Replacements in an antibody Fv modelled against a phage head-tail adaptor

The target was a putative phage head-tail adaptor of the SPP1 family, from Paenibacillus.

Target sequence: MNAGKFKPIELWGNVETTNELLETDISANKIRTVWAELIPRTGAMLRGEADTIISKCTHKFKMRYGSGKDIEEDMWFVYRGQRFDIKFILNPRFKDESLEIFVEEVVR

Starting Fv, numbered sequentially along each chain: VH: EVQLVESGGGLVKPGGSLKLSCTASGFTFSKYPMSWVRQTPEKRLEWVAFITKSGTRQYYPDTVKGRFTISRDNAENTLYLQMSSLKSEDTAIYYCAREDPNTPAYWGLGTTLTVSS VL: DIQMTQSPSSLSASLGGRVTITCKASQDVYKHVAWYQHKPGKGPRLLIHYTSTLQPGIPSRFSGSGSGRDYSFSISNLEPEDVATYYCLQTFGLDSFGAGTKLELK

Here is the predicted structure of the unmutated complex.
Amino acid sequence: MNAGKFKPIELWGNVETTNELLETDISANKIRTVWAELIPRTGAMLRGEADTIISKCTHKFKMRYGSGKDIEEDMWFVYRGQRFDIKFILNPRFKDESLEIFVEEVVR
Amino acid sequence: EVQLVESGGGLVKPGGSLKLSCTASGFTFSKYPMSWVRQTPEKRLEWVAFITKSGTRQYYPDTVKGRFTISRDNAENTLYLQMSSLKSEDTAIYYCAREDPNTPAYWGLGTTLTVSS
Amino acid sequence: DIQMTQSPSSLSASLGGRVTITCKASQDVYKHVAWYQHKPGKGPRLLIHYTSTLQPGIPSRFSGSGSGRDYSFSISNLEPEDVATYYCLQTFGLDSFGAGTKLELK
């Protein structure tokens, strides 16, 4: 993987916290920064994928699997102020070296 | 206090099988990914397996893929490592670790596996 | 796979002194480096994650720095309890550890 393609992407999720009254809260929080390549899906790819969850995805994040191994579908990414909801996680067959995370950009 | 206690190690012949267990306490087990890491007799640390908090995805290095299976029972706060087709190279101290968030942050004391004819 | 080349393999230093241990990654790991202390009969202890962030309860005489492929870990004001083996870890790719550095006091 080319190191220069990776950008700092925020990983977010619902995190359990303790308030001043020692009560448990669940709220949206930044979990960490991950380094990933953000790839918009091409028109040719979109045309070939009818009626699947992947066909509704607008972008793909590609990262080393060690960076993203704990990521789950109830999390989301934020990059340059734009939110991307995780829809599907694909671990390419070959050697588990990377993760491809298919997302839908949340627009207005 | 986070506590992780490994068990199930022992002496096994090459080609044999063994299942390790790790009991967790002092934290909400189901909220954290978990891993197994081993220390070889040469004192090298080697990652062995990783499992997501929900247990839906597992990852392994090529050295153990197909022979080792990580699993978890979130209702029993227990992590497992099923090992088969054991080799002399698998001789090590095996540690259970809590990932926090993607770094092994809390480790047990380990359980020793010896694979010898 | 990403290799971590840790140096030195061993070192000896005086009480109150300062030591520095380095790890060089085979490729950029984007600061995903952690440092561990390991003593016989115990599990490894996480000291530092994400290059320079101290774990809760770890004294500030432990420090880390680096970027790209090059990372350093330092202990200042050495104490007798610092006798241990130290390991770096990268978590950007498949987790891989450095070979370790055994620290002894003179």

All structures and binding effects described here were predicted by computation, and none was measured in the laboratory.

Trial 1 applied VH P33→I and VL Y30→R to the starting design, which served as the reference. The proline grazed target D70, and the tyrosine lay against target F6 and W35. Under these replacements, predicted binding was far worse. The variant could not be placed reliably on the target. Arginine may have been a poor substitute for a ring on this aromatic patch, although the two effects were not separated.

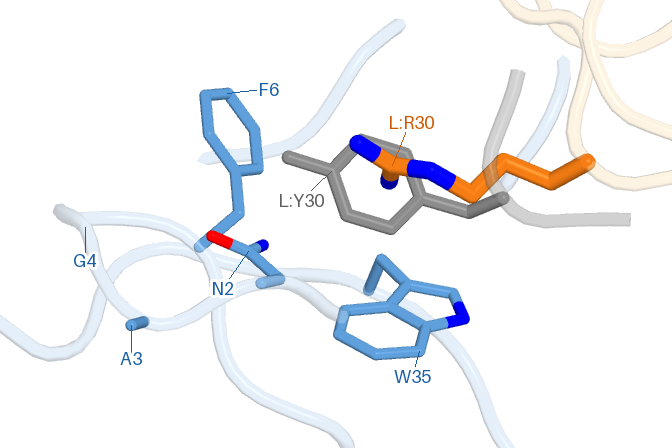
VL Y30→R near target F6 and W35, with the old side chain in gray, the new one in orange and target residues in blue. The close-ups each come from a single predicted structure, whose polar contacts are dashed; the text goes by what most predictions agree on, which may be fewer bonds.

Trial 2 combined VH N102→D with VL Q27→R. The asparagine rested against target R32, and the glutamine hydrogen-bonded to target R64. The binder with this pair was a weaker predicted hit than the reference. Its position was uncertain, but the new arginine may have been repelled by R64.

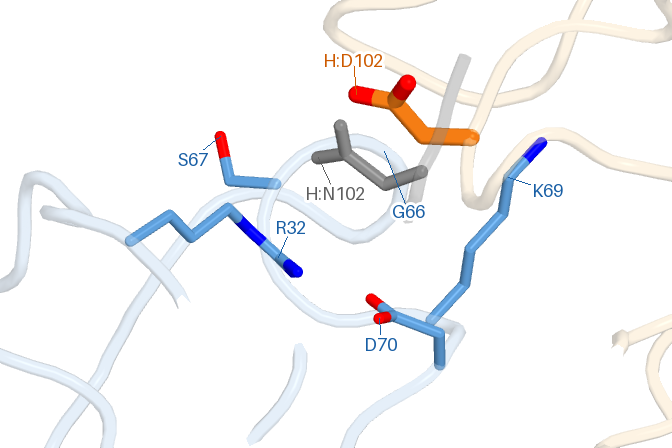
VH N102→D with target R32, G66, S67, K69 and D70.

Trial 3 tested VH F50→I and VL D28→P. The phenylalanine covered target K69 and D70, while the aspartate had no lasting contact. The variant was predicted to be much less able to bind. No dependable complex emerged. Isoleucine lacks the flat face that can support a lysine side chain, and proline may have distorted CDR-L1.

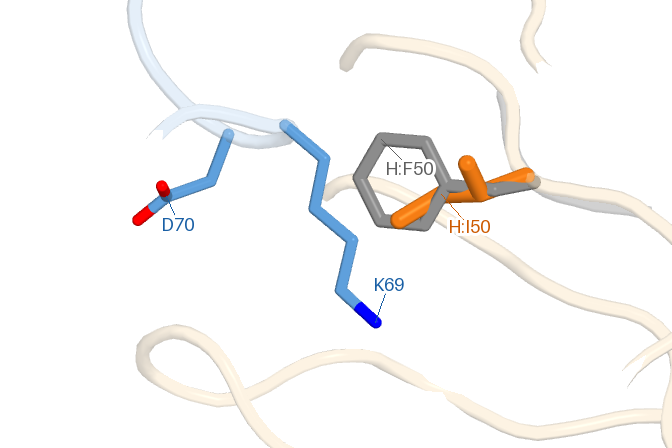
VH F50→I beside target K69 and D70.

Trial 4 introduced VH F50→W, again at the contact with target K69 and D70, and VL L94→Y, where leucine met target Y65. The result was a decline in predicted binding. The binding mode was unresolved, though either larger side chain could have crowded the interface.

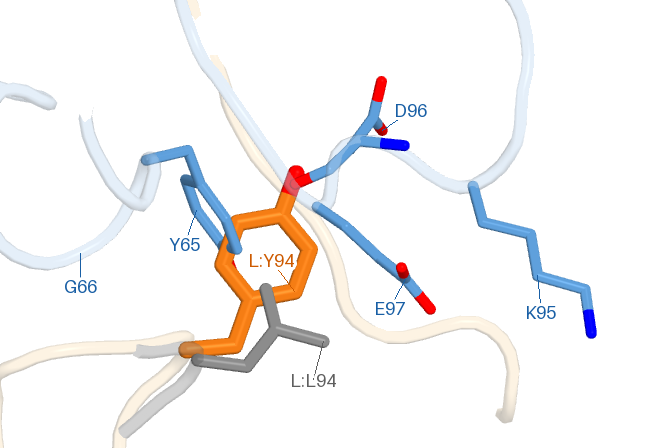
VL L94→Y, overlaid on the reference pose, near target Y65, G66 and D96.

Trial 5 paired VH F50→I with VL F92→Y. VH F50 met target K69 and D70, while VL F92 contacted target F6 and R64 and shared a backbone hydrogen bond with S67. Under this combination, modelled binding was far worse, with no trustworthy placement. The resemblance to trial 3 cast suspicion on VH F50→I, but it was never tested alone.

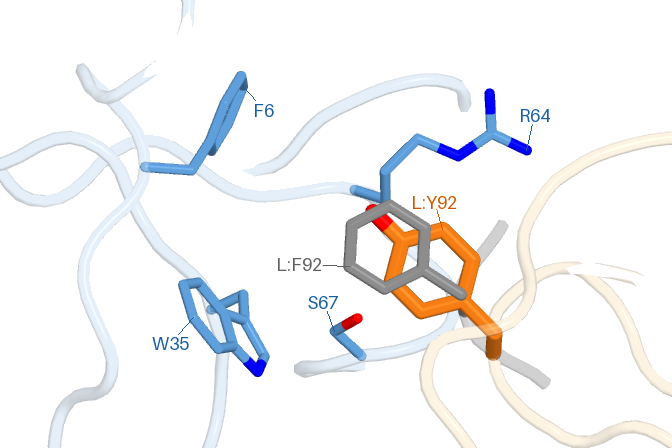
VL F92→Y with target F6, W35, R64 and S67.

Trial 6 made VH S54→P and VL L94→P. The serine hydrogen-bonded to target E72 through both backbone and side chain, and the leucine touched target Y65. This binder was a much weaker predicted hit than the reference. Its orientation remained unclear. Proline has neither a backbone NH nor a hydroxyl to offer E72, and it may also have strained either loop.

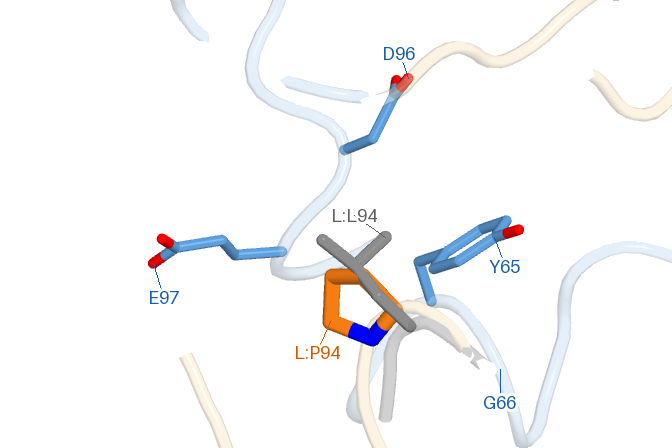
VL L94→P near target Y65, G66, D96 and E97.

Trial 7 made the single replacement VL D95→G, at an aspartate that formed a salt bridge with target K69. The variant was expected to be far less able to bind. No reliable arrangement was found, suggesting that the charge pair was an anchor, although glycine could also have loosened CDR-L3.

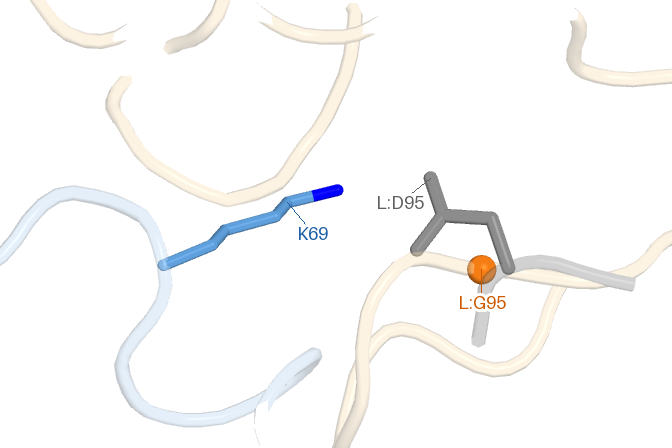
VL D95→G, overlaid on the reference pose, with target K69.

Trial 8 introduced VH Y59→I, where tyrosine contacted target Y65, K69, N91 and L99. This brought an improvement in predicted binding, and the variant became the reference. Isoleucine retained only Y65 and K69. VH K53 gained a salt bridge with target E72, while VH R57 lost its salt bridge with E73 and gained a hydrogen bond to the K69 backbone. The smaller side chain probably let CDR-H2 settle more favorably against the target loop.

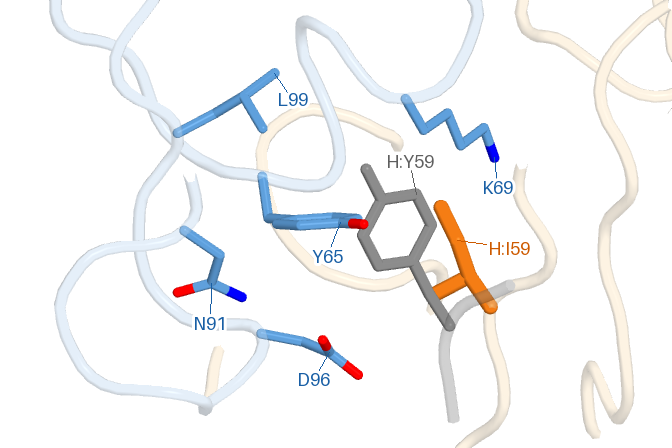
VH Y59→I with target Y65, K69, N91 and L99.

Trial 9 combined VH T52→H and VH K53→Y. The threonine lay against target E72, while the lysine formed salt bridges with E72 and D74 and a backbone hydrogen bond to E72. Under these replacements, computed binding was far worse. The complex was poorly defined, plausibly because bulky rings had replaced a compact residue and a positive charge beside an acidic patch.

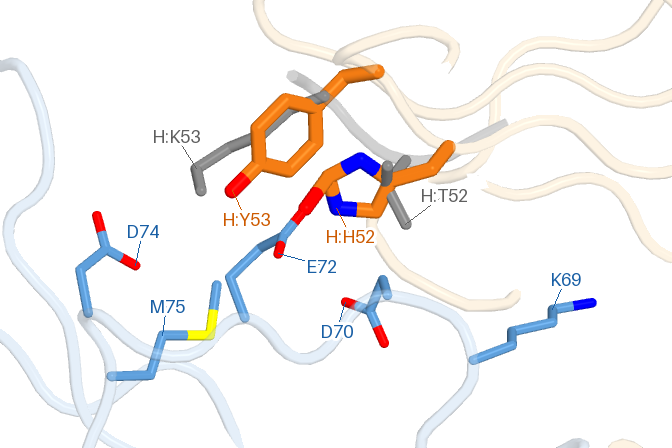
VH T52→H and K53→Y near target D70, E72 and D74.

Trial 10 tested VH K53→R and VH R57→H. The lysine paired with target E72 and D74, and the arginine hydrogen-bonded to the target backbone at G68, K69 and I71. The binder was a far weaker predicted hit than the reference and had no settled position. Since position 53 kept its charge, histidine's shorter reach was a plausible cause, though arginine may also have fitted badly.

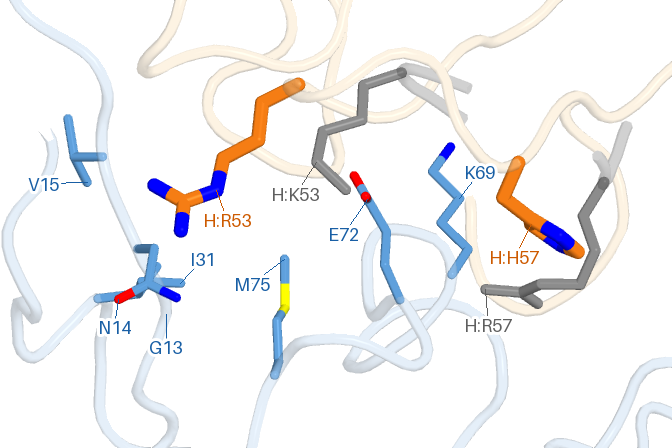
VH K53→R and R57→H with target N14, I31, K69 and E72.

Trial 11 made VH P33→S alone, at the marginal contact with target D70. The variant was predicted to be less able to bind. Serine touched D70 just as lightly. VL F92 gained a backbone hydrogen bond to target S67, but VH K53 lost its own to E72. Proline may therefore have mattered by holding the neighboring loops in shape.

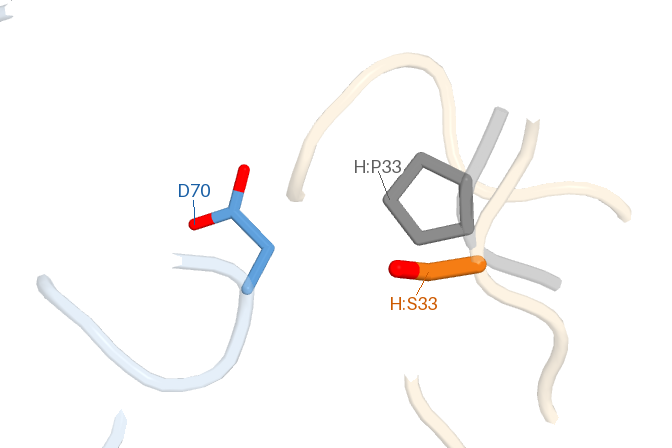
VH P33→S beside target D70.

Trial 12 introduced VH T52→I and VH K53→H, replacing the threonine next to target E72 and the lysine paired with E72 and D74. A large decline in predicted binding followed. The variant could not be positioned with confidence. Isoleucine offers no hydroxyl and histidine is mostly neutral, so both probably suited the acidic surface poorly.

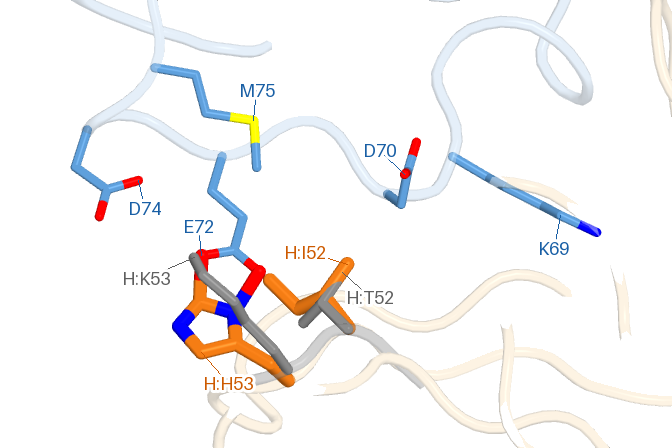
VH T52→I and K53→H near target D70, E72 and D74.

Trial 13 combined VL H32→Q and VL F92→S. The histidine touched target W35, and the phenylalanine lay against F6, R64 and S67, with a backbone hydrogen bond to S67. Under this pair, predicted binding was far better, and both replacements entered the reference. Glutamine hydrogen-bonded to S67, while serine bonded to R64 and kept its backbone link to S67. VL D28 gained a backbone hydrogen bond to R64 and VL Y30 came to rest against that arginine, although VH K31 lost contact with target E16. Exchanging rings for polar side chains apparently suited R64 and S67, but neither replacement could be credited alone.

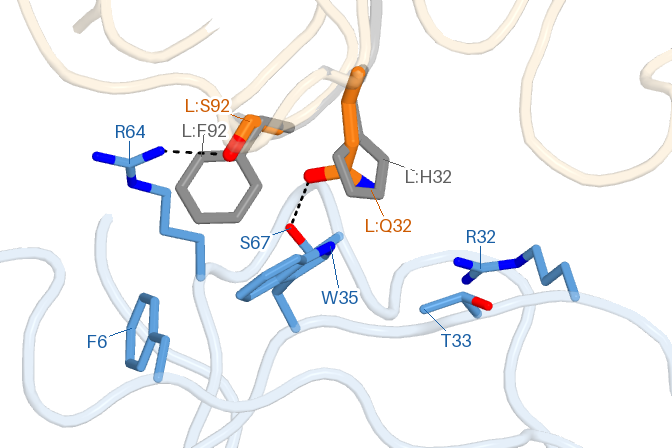
VL H32→Q and F92→S with target F6, W35, R64 and S67.

Trial 14 tested VH T56→S and VL G93→I. The threonine hydrogen-bonded to target E72, and the glycine skimmed target R64 and G66. This binder was a weaker predicted hit than the reference. Serine kept the E72 bond, and isoleucine contacted R64 and E97. Despite small gains elsewhere, VH R57 lost its bond to the target G68 backbone, and VH P101 and N102 left target R32. Added bulk at VL 93 may have shifted the Fv.

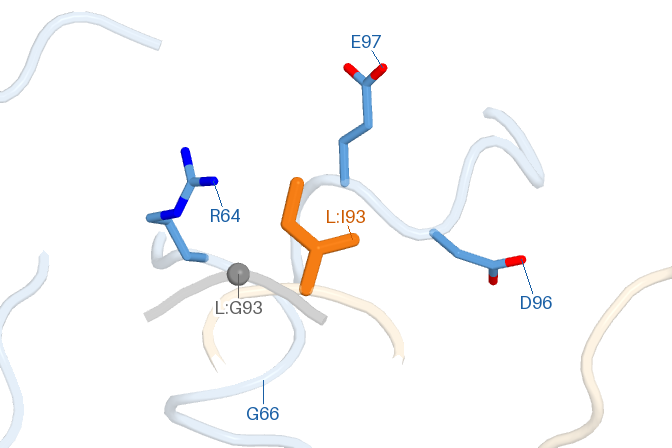
VL G93→I near target R64, G66, D96 and E97.

Trial 15 made VH P101→A and VH T103→Q in CDR-H3. The proline contacted target R32, and the threonine had no persistent partner. The variant was predicted to be better able to bind and became the reference. Alanine still touched R32, and glutamine remained unengaged. The gains appeared in CDR-H1, where VH T28 formed a backbone hydrogen bond to target E16, VH Y32 met E16 and VH K31 met I26. The local contacts did not explain this, though a change in CDR-H3 shape may have been responsible.

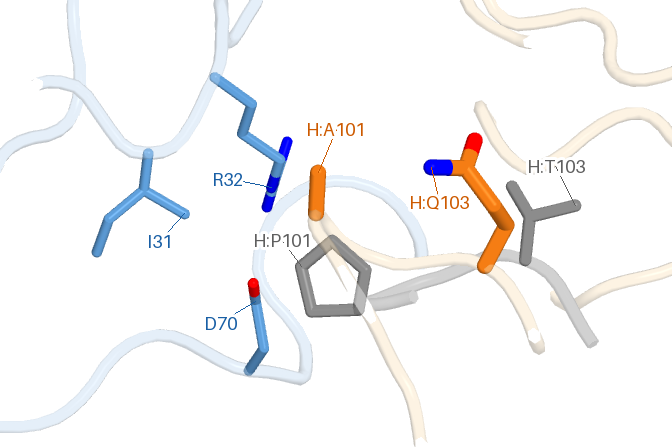
VH P101→A and T103→Q with target I31, R32 and D70.

Trial 16 introduced VH K53→G and VL Y50→F. The lysine formed salt bridges with target E72 and D74, and the tyrosine touched target T33 and hydrogen-bonded to W35. Predicted binding declined. Glycine kept only the backbone bond to E72, phenylalanine made no stable contact, and VL Y30 lost its backbone bond to W35. The missing charge and the missing hydroxyl could each have contributed.

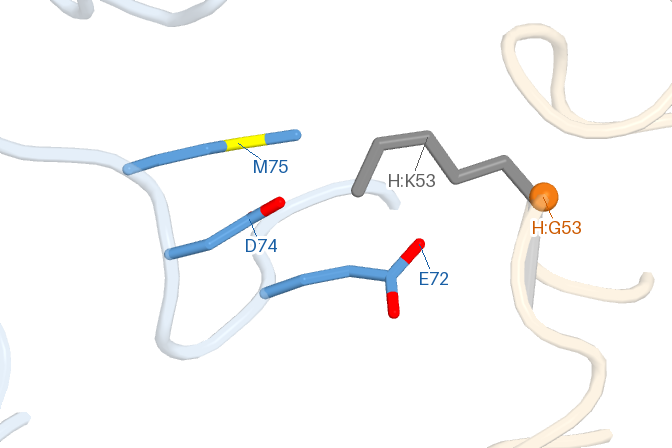
VH K53→G near target E72, D74 and M75.

Trial 17 combined VL T91→L and VL G93→Y. Both original residues lightly touched target G66, with the threonine also near S67 and the glycine near R64. Under these replacements, modelled binding was far worse. Leucine merely grazed G66, and tyrosine lay against R64. Some contacts formed elsewhere, but VH R57 lost its bond to the target G68 backbone, VH N102 its bond to target K69, and VH K65 its salt bridge with target D96. As in trial 14, a bulkier CDR-L3 appeared to displace VH.

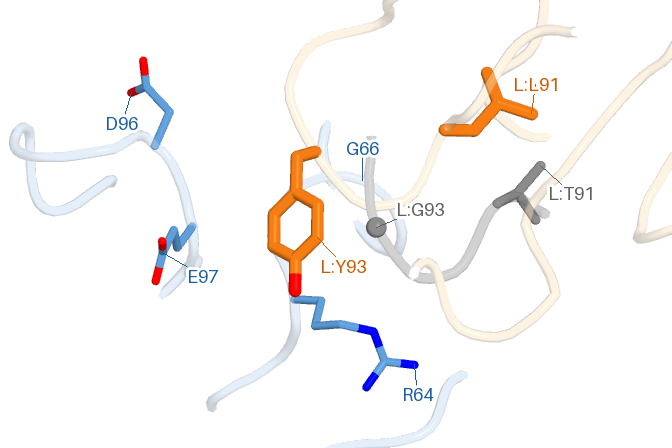
VL T91→L and G93→Y with target R64, G66, D96 and E97.

Trial 18 tested VH T52→V and VH N102→Q. The threonine lay against target E72, while the asparagine contacted target R32, K69 and D70 and hydrogen-bonded to K69 and the G66 backbone. The binder was a much weaker predicted hit than the reference. Valine touched D70 and E72, and glutamine reached the S67 backbone but left K69 and D70. The links from VH T56, R57 and K65 to target E72, G68 and D96, respectively, were also lost. The longer amide or the absent hydroxyl may have upset a closely fitted polar network.

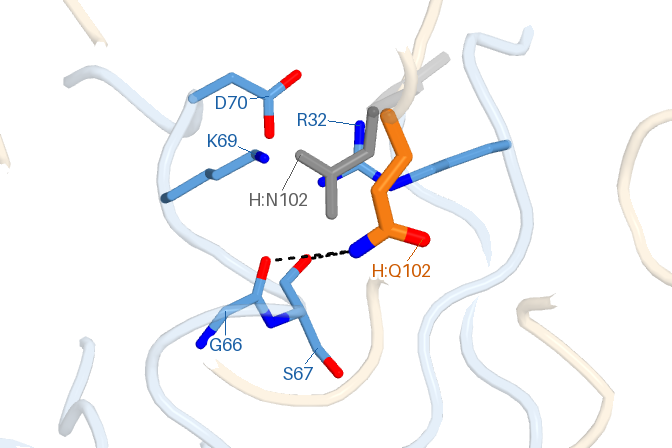
VH N102→Q with target R32, G66, S67, K69 and D70.

The best design overall was that of trial 15, carrying VH Y59→I, P101→A and T103→Q with VL H32→Q and F92→S. It was predicted to bind far better than the starting Fv, and its interface was modelled with confidence.

Final Fv: VH: EVQLVESGGGLVKPGGSLKLSCTASGFTFSKYPMSWVRQTPEKRLEWVAFITKSGTRQIYPDTVKGRFTISRDNAENTLYLQMSSLKSEDTAIYYCAREDANQPAYWGLGTTLTVSS VL: DIQMTQSPSSLSASLGGRVTITCKASQDVYKQVAWYQHKPGKGPRLLIHYTSTLQPGIPSRFSGSGSGRDYSFSISNLEPEDVATYYCLQTSGLDSFGAGTKLELK

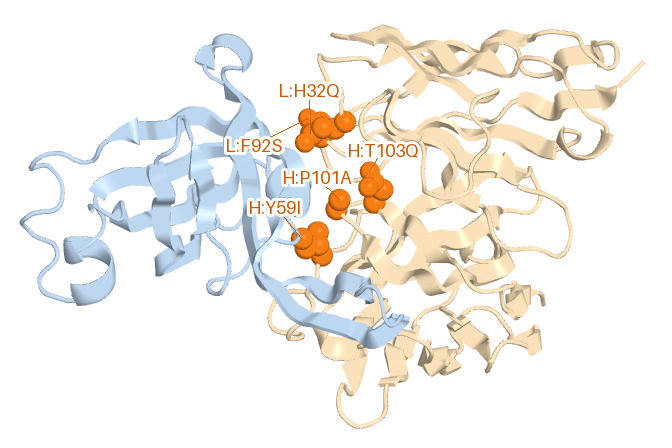
The final complex, with the target in pale blue, the Fv in pale orange and the side chains that differ from the start as orange spheres.

The predictions favored a binder that engaged the target stretch from R64 to D74 with closely fitted polar groups. Target E72 and D74 were served by the positive charge of VH K53, with VH S54 and T56 donating hydrogen bonds to E72 and the long VH R57 reaching the nearby backbone. Target K69 was held by the acidic VL D95, the short amide of VH N102, the ring of VH F50 and the compact hydrophobic VH I59. Around target R64 and S67, the favored side chains were neutral and polar, as at VL Q27, Q32 and S92. Tyrosines at VL 30 and 50 covered the patch around target W35, while CDR-H1 at target E16 and VH K65 at target D96 extended the interface.

The predictions argued most directly against removing VL D95 or VH P33, each of which was replaced alone. With less certainty, because the replacements came in pairs, they disfavored altering VH F50, T52, K53 or N102, enlarging VL T91 or G93, and placing prolines in the contacting loops. They favored side chains that left room for hydrogen bonds and salt bridges over larger ones that simply touched more of the target.